# Side-chain changes in a nanobody against a Gelria ubiquitin-like protein

Target, a ubiquitin-like protein from Gelria sp. Kuro-4 (possibly one domain of it): MDKRSVNVKFLGEFRDLAGTEQMMVVLESRHTLRDLIHQLCKCVPMLQTLLLKPREEGLAPFSMILNGKEVYSLGDLSQIVPDGSEVTFFFWGVGG

Starting nanobody: EVQLVESGGGLVQAGGSLRLSCVASGIGANLDYMAWYRQPPGNERDWVATILDDVTDYADSVKGRFTVSRDNAKNTLYLQMNSLEPEDTATYYCWDEERGIWGQGTLVTVSS

Predicted complex (target, then binder):
Amino acid sequence: MDKRSVNVKFLGEFRDLAGTEQMMVVLESRHTLRDLIHQLCKCVPMLQTLLLKPREEGLAPFSMILNGKEVYSLGDLSQIVPDGSEVTFFFWGVGG
Amino acid sequence: EVQLVESGGGLVQAGGSLRLSCVASGIGANLDYMAWYRQPPGNERDWVATILDDVTDYADSVKGRFTVSRDNAKNTLYLQMNSLEPEDTATYYCWDEERGIWGQGTLVTVSS
């Protein structure tokens, strides 16, 4: 097993529901953004409503910044999360 | 390329039950992160349920009545719908969240 540590930051409604601005999350066997979302649902069940929020008009329900790069388009969830990464969760103010 | 095909729709009386199926096919198909949506006649597509590995979530309007599940051996996602109401009338679509792919839809009509 190859464990990875991810520093997760929360902005806006994510922070409000999580009750913290950041936390460390460990990814155990699979290390994609999808696996990070799954682990957050397990670790912080209150975030499930935001993390699994349905799409509106084809737009992603929220955005993530992985090590300074925004990742919110289709297909990005299979992206590998390197050990020690920083991932920020937030909502856009205006959808495209 | 992955394709999704829904089936199991039809006409059913209020209070009845129906099970929808969504079969995934093609190279790379998996059902790890899937959702069901529905589009009532003349309305926008509404979220119904999501499954991500062992985590499920449901719209308030269907919670307790609908259950999402899957059978990975058959590459099939299911939506079990119980205690159906006329407002459940819609075309139901499965959605592959990771790949951004919609099925073609299956029509469910619930008569009062």

The site combined a helical patch of the target (Arg34, Ile37, His38, Cys41, Lys42, Gln48, Leu52) with loop residues such as Lys53, Pro54, Leu74 and Leu77. The nanobody met it with CDR1, CDR2, CDR3 and some framework. Numbering is sequential along each chain, with no antibody scheme applied.

All structures and outcomes here were computed, and none was measured.

## 1. D57I and E97Y

The binder's Asp57 (CDR2) lay against target Gln48, and its Glu97 (CDR3) formed a salt bridge with target Arg55. The pair improved predicted binding and became the running best.

Ile57 reached the target's Leu52 and Lys53 as well as Gln48, while Tyr97 traded the salt bridge for contact with Leu74. Both put nonpolar surface against leucines, which probably helped, though their shares cannot be separated.

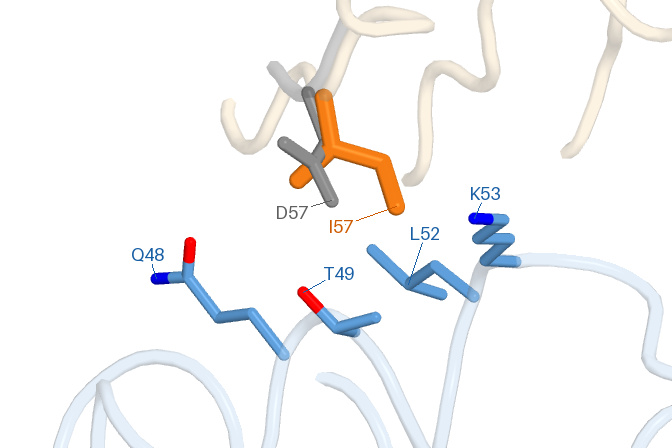
D57I beside target Gln48, Leu52 and Lys53, with the old side chain gray, the new one orange and target residues blue. In every panel, a dashed line is a polar contact in that particular model; some don't hold up in repeat predictions, and the text doesn't count them.

## 2. D32P and E98M

Binder Asp32 (CDR1) and Glu98 (CDR3) both formed salt bridges with target Arg34. In the model, replacing them appeared to improve binding, and both changes were carried forward.

Pro32 still touched Arg34, and Met98 spread across the target's Arg34, Leu77 and Ser78. A flexible, nonpolar methionine may suit that surface well enough to offset the lost charge pairs.

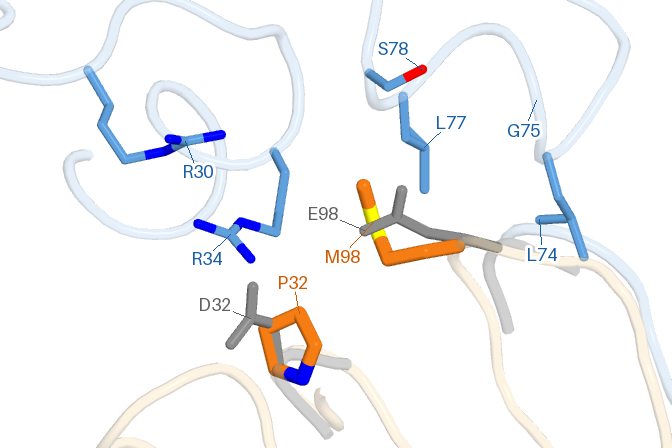
E98M and D32P near target Arg34, Leu77 and Ser78.

## 3. Y97W and M98K

In CDR3, Tyr97 rested on target Leu74, and Met98 on target Arg34, Leu77 and Ser78. This mutant was predicted to be much looser than the running best.

Trp97 kept Leu74 and added the target's Pro54, but Lys98 only grazed Leu74. Losing the methionine's packing and bringing a positive charge near Arg34 is a plausible explanation.

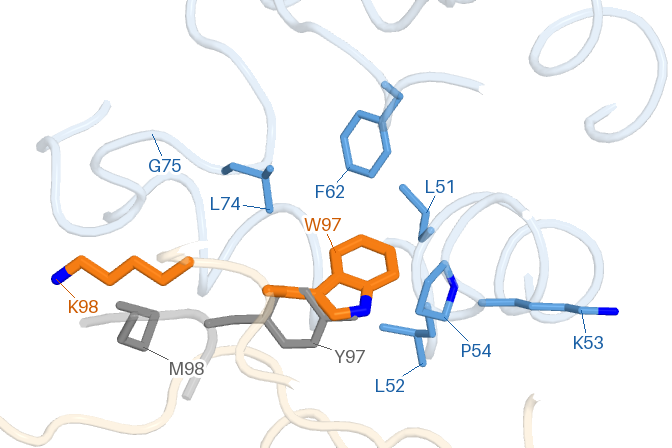
Y97W and M98K with target Pro54, Leu74 and Gly75.

## 4. Y33R and W95R

Binder Tyr33 (CDR1) contacted the target's Arg34, Leu52 and Leu77, while Trp95 (CDR3) contacted its Gly58 and Leu74. Two arginines left the nanobody a far weaker predicted binder.

No reliable pose emerged. Swapping aromatic rings for positive charges likely suited neither the leucines nor the nearby Arg34.

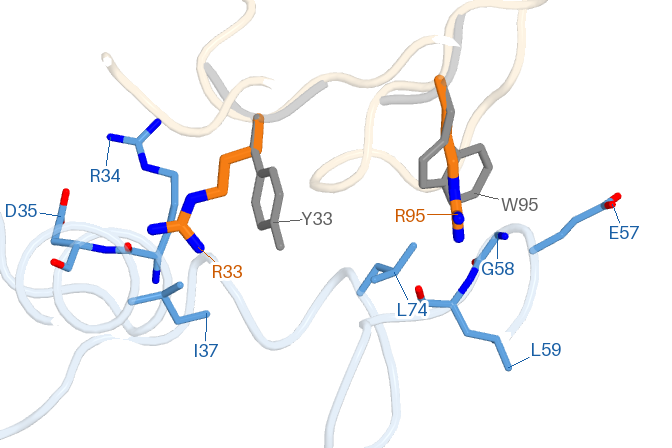
Y33R and W95R laid onto the earlier pose, near target Arg34, Gly58 and Leu74.

## 5. L52V and V55R

In CDR2, the binder's Leu52 nestled among target Arg34, Ile37, His38 and Leu52, and its Val55 touched target Cys41 and Gln48. Against the running best, the pair lost heavily on predicted binding.

The mutant could not be placed with confidence. Valine may be too short to fill the leucine's spot, and arginine would bring bulk and like charge near target Lys42.

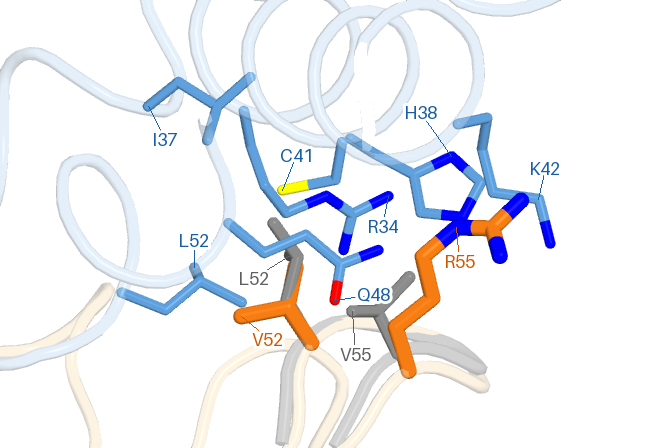
V55R and L52V overlaid on the earlier pose, with target Ile37, His38, Cys41 and Lys42.

## 6. G100I

Binder Gly100 (CDR3) made only glancing contact with target Leu74. G100I improved predicted binding and joined the running best.

Ile100 packed against Leu74. As a lone change it earns the credit, probably for supplying a hydrophobic side chain where there had been none.

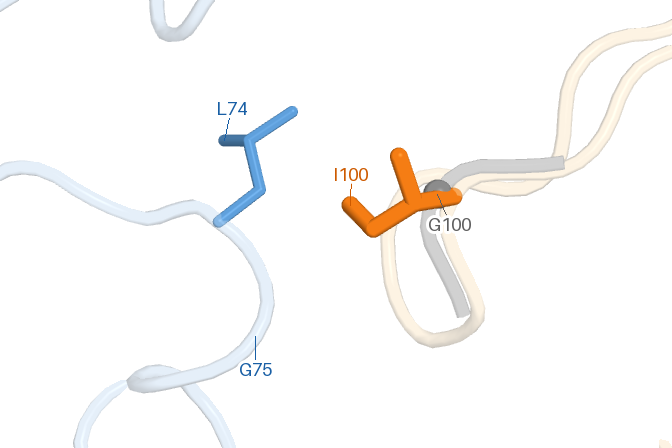
G100I next to target Leu74 and Gly75.

## 7. D54E and I57L

In CDR2, Asp54 hydrogen-bonded to target His38 and paired with target Lys42, while Ile57 lay on the target's Leu52 and Lys53. These conservative swaps appeared to impair binding in the model.

Both new residues kept those partners. Elsewhere contacts shifted both ways, with binder Ile100 leaving target Leu74 and binder Tyr97 reaching target Pro61. The contacts do not clearly explain the decline.

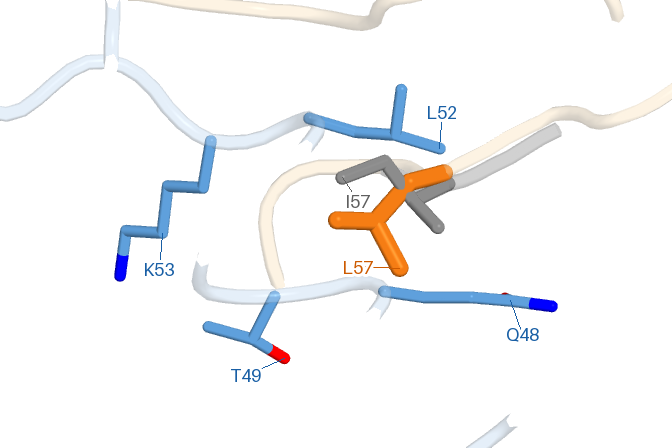
I57L beside target Gln48, Leu52 and Lys53.

## 8. P32D and T56I

Binder Pro32 leaned on target Arg34, and Thr56 (CDR2) had no consistent contact with the target. This mutant was predicted to be tighter and became the running best.

Asp32 restored the original salt bridge to Arg34, while Ile56 also found no steady partner. The charge pair is the visible explanation, suggesting that methionine drove mutant 2, but an indirect contribution from Ile56 remains possible.

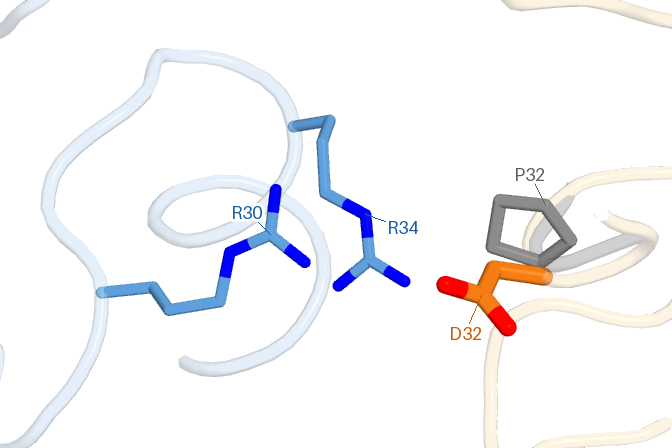
P32D near target Arg30 and Arg34.

## 9. D32P and I57T

Binder Asp32 paired with target Arg34, and Ile57 covered the target's Gln48, Leu52 and Lys53. The changes left a much weaker predicted binder.

There was no trustworthy pose. Earlier running bests had tolerated Pro32, so suspicion falls on the smaller, more polar Thr57, or on losing both interactions at once.

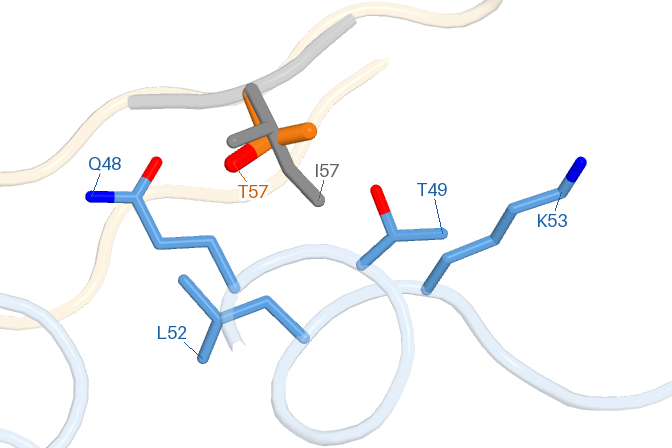
I57T laid onto the earlier pose, with target Gln48, Leu52 and Lys53.

## 10. D32G and Y97D

These changes replaced the binder's Asp32, paired with target Arg34, and its Tyr97, resting on target Leu74. The mutant fell far behind the running best on predicted binding.

Gly32 and Asp97 only brushed the target, and binder Met98 lost its hold on Arg34, Leu77 and Ser78. The tyrosine may help position its neighbor, although the missing salt bridge could also matter.

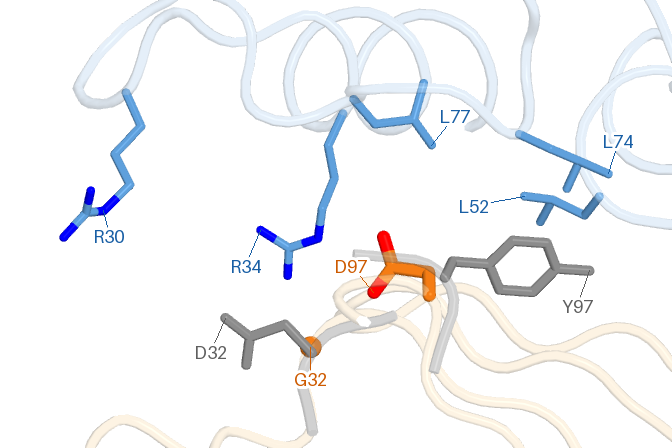
Y97D and D32G with target Arg34, Leu74 and Leu77.

## 11. Y33D and D53G

Binder Tyr33 sat on the target's Leu52 and Leu77, and Asp53 (CDR2) paired with its Arg34 and touched its His38. Together the changes weakened predicted binding.

Asp33 made its own salt bridge to Arg34, but Gly53 hardly reached the target, and binder Tyr97 came off Leu74. Relocating the acid apparently did not make up for the lost packing.

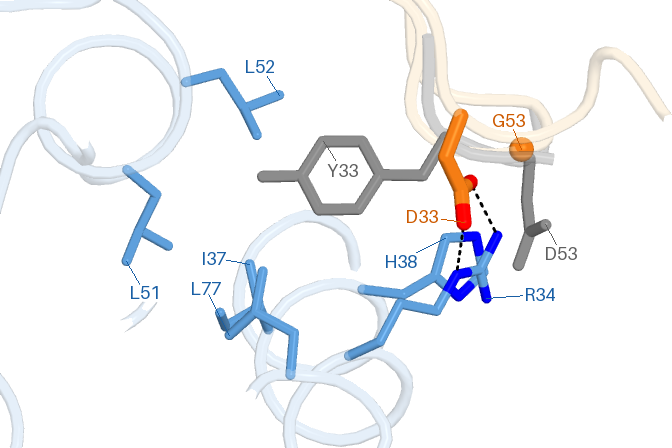
Y33D and D53G among target Arg34, His38, Leu52 and Leu77.

## 12. Y33W and Y97T

The binder's Tyr33 touched target Leu52 and Leu77, and its Tyr97 touched target Leu74. This combination appeared to impair modelled binding.

Trp33 kept both leucines and added the target's Arg34 and Ile37, whereas Thr97 had no lasting contact. Uncovering Leu74 may have outweighed any gain, so tryptophan's own merit remains unknown.

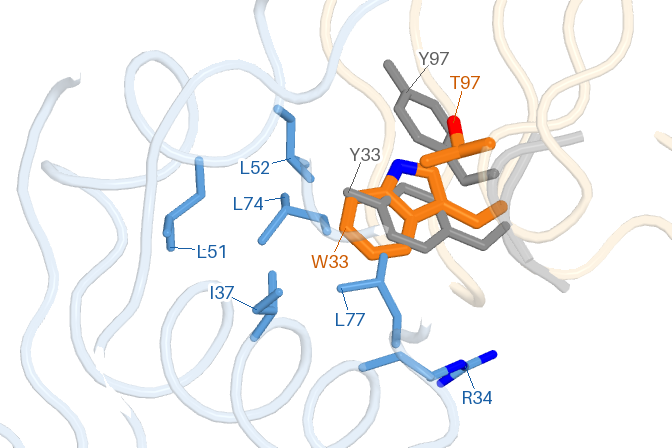
Y33W and Y97T with target Ile37, Leu52, Leu74 and Leu77.

## 13. D32R and T50F

Binder Asp32 paired with target Arg34, while Thr50 (CDR2) packed on the target's Leu52 and hydrogen-bonded to its backbone. The prediction was for much looser binding than the running best.

No convincing complex formed in the model. Arg32 would repel Arg34, and phenylalanine would add bulk without the threonine's hydrogen bond. Either could be responsible.

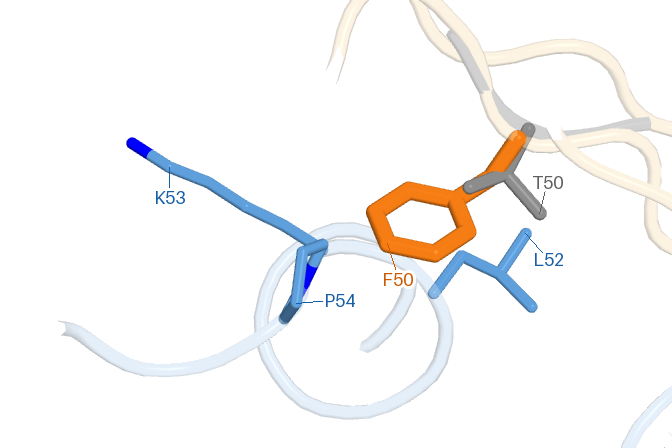
T50F overlaid on the earlier pose, beside target Leu52, Lys53 and Pro54.

## 14. D32W and Y97F

Binder Asp32 held its salt bridge to target Arg34, and Tyr97 lay against target Leu74. Replacing them left a far weaker predicted binder.

Phe97 retained Leu74 and added the target's Pro54. Trp32 only skimmed Arg30 and Arg34, and binder Asp53 lost its Arg34 salt bridge too. That points toward position 32, though the tyrosine hydroxyl was not tested separately.

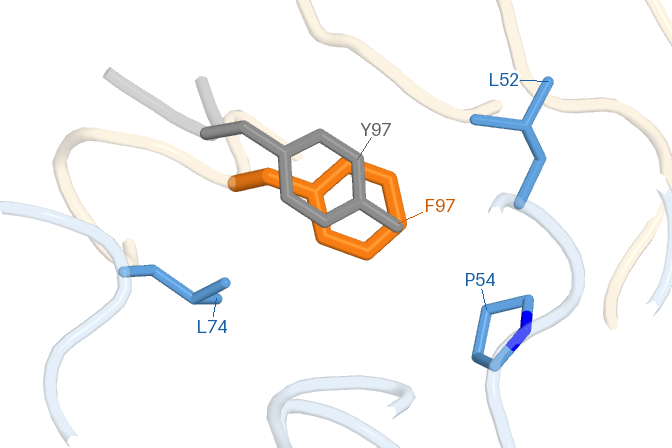
Y97F near target Leu52, Pro54 and Leu74.

## 15. T50D and D54S

Binder Thr50 hydrogen-bonded to the backbone of target Leu52, and Asp54 engaged target His38 and Lys42. Against the running best, this pair lost badly on predicted binding.

The pose was too uncertain to read. Aspartate would put a charge against a leucine, and serine cannot form a salt bridge with Lys42, so both were plausible liabilities.

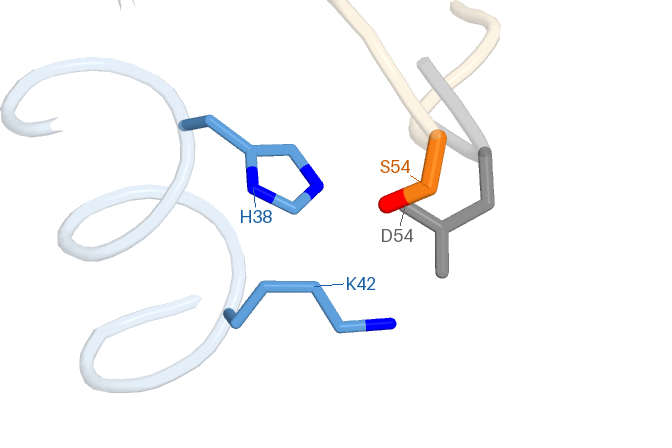
D54S laid onto the earlier pose, with target His38 and Lys42.

## 16. D32K and M98I

The binder's Asp32 and Met98 both met target Arg34, with the methionine extending to Leu77 and Ser78. The changes sharply weakened predicted binding.

No dependable pose was found. Lysine would turn attraction to Arg34 into repulsion, and the branched isoleucine may lack methionine's reach.

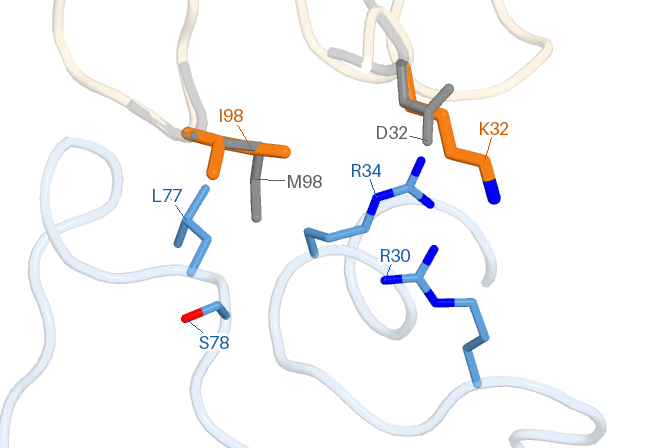
M98I and D32K overlaid on the earlier pose, near target Arg34, Leu77 and Ser78.

## 17. D54R and Y97D

Binder Asp54 engaged target His38 and Lys42, while Tyr97 covered target Leu74. In the model, this pair appeared to impair binding severely.

The mutant's placement was unresolved. Arg54 would face a like charge in Lys42, and Asp97 would be a poor partner for a leucine.

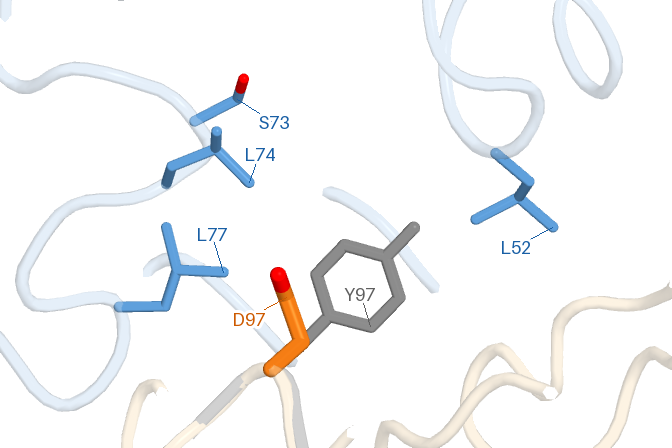
Y97D laid onto the earlier pose, with target Leu52, Leu74 and Leu77.

## 18. M98Y

Binder Met98 spanned the target's Arg34, Leu77 and Ser78. M98Y was predicted to be looser than the running best.

Tyr98 touched and hydrogen-bonded to Arg34 but gave up Leu77 and Ser78. Since nothing else was changed, this suggests that methionine's broader packing was worth more than the added hydrogen bond.

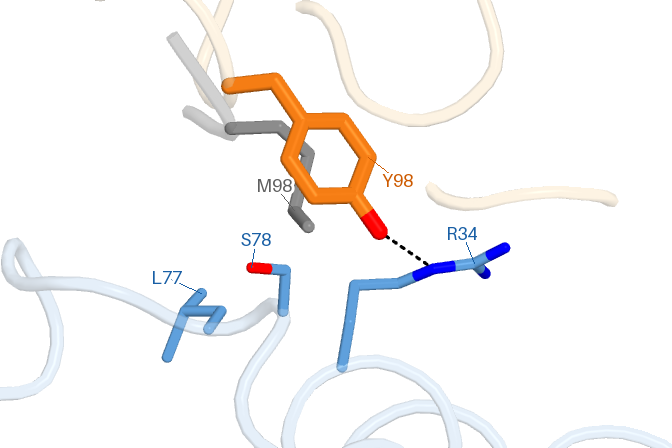
M98Y beside target Arg34, Leu77 and Ser78.

## The best design

Mutant 8 was the best overall, with a confidently modelled interface and much better predicted binding than the start. It carried T56I, D57I, E97Y, E98M and G100I, with position 32 back at aspartate.

Final sequence: EVQLVESGGGLVQAGGSLRLSCVASGIGANLDYMAWYRQPPGNERDWVATILDDVIIYADSVKGRFTVSRDNAKNTLYLQMNSLEPEDTATYYCWDYMRIIWGQGTLVTVSS

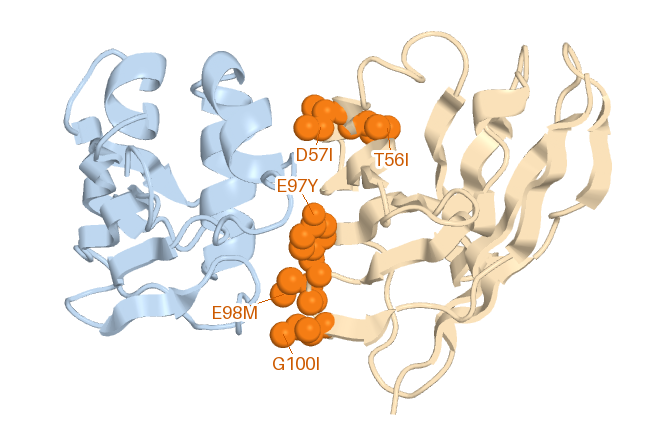
The final complex, with the target pale blue, the binder pale orange and side chains that differ from the start as orange spheres.

## What this target wants

The predictions favored acids facing the target's basic residues: binder Asp32 and Asp53 at Arg34, and Asp54 at His38 and Lys42.

Alongside those charges, they favored nonpolar cover for the target's leucines. The binder's Tyr33, Leu52, Val55 and Ile57 surrounded target Leu52, with Thr50 providing a small hydrogen-bonding side chain for its backbone. In CDR3, they favored Tyr97 on target Leu74, a flexible Met98 across Leu77 and Ser78, and Ile100, which finished against Gly75. Most changes came in pairs, so only Ile100 over glycine and Met98 over tyrosine were shown in isolation.

The predictions argued against positive charges near target Arg34 or Lys42, small polar residues at binder positions 57 and 97, and bulk or charge at position 50. They also gave little reason to add a salt bridge or hydrogen bond at the expense of packing on the leucines.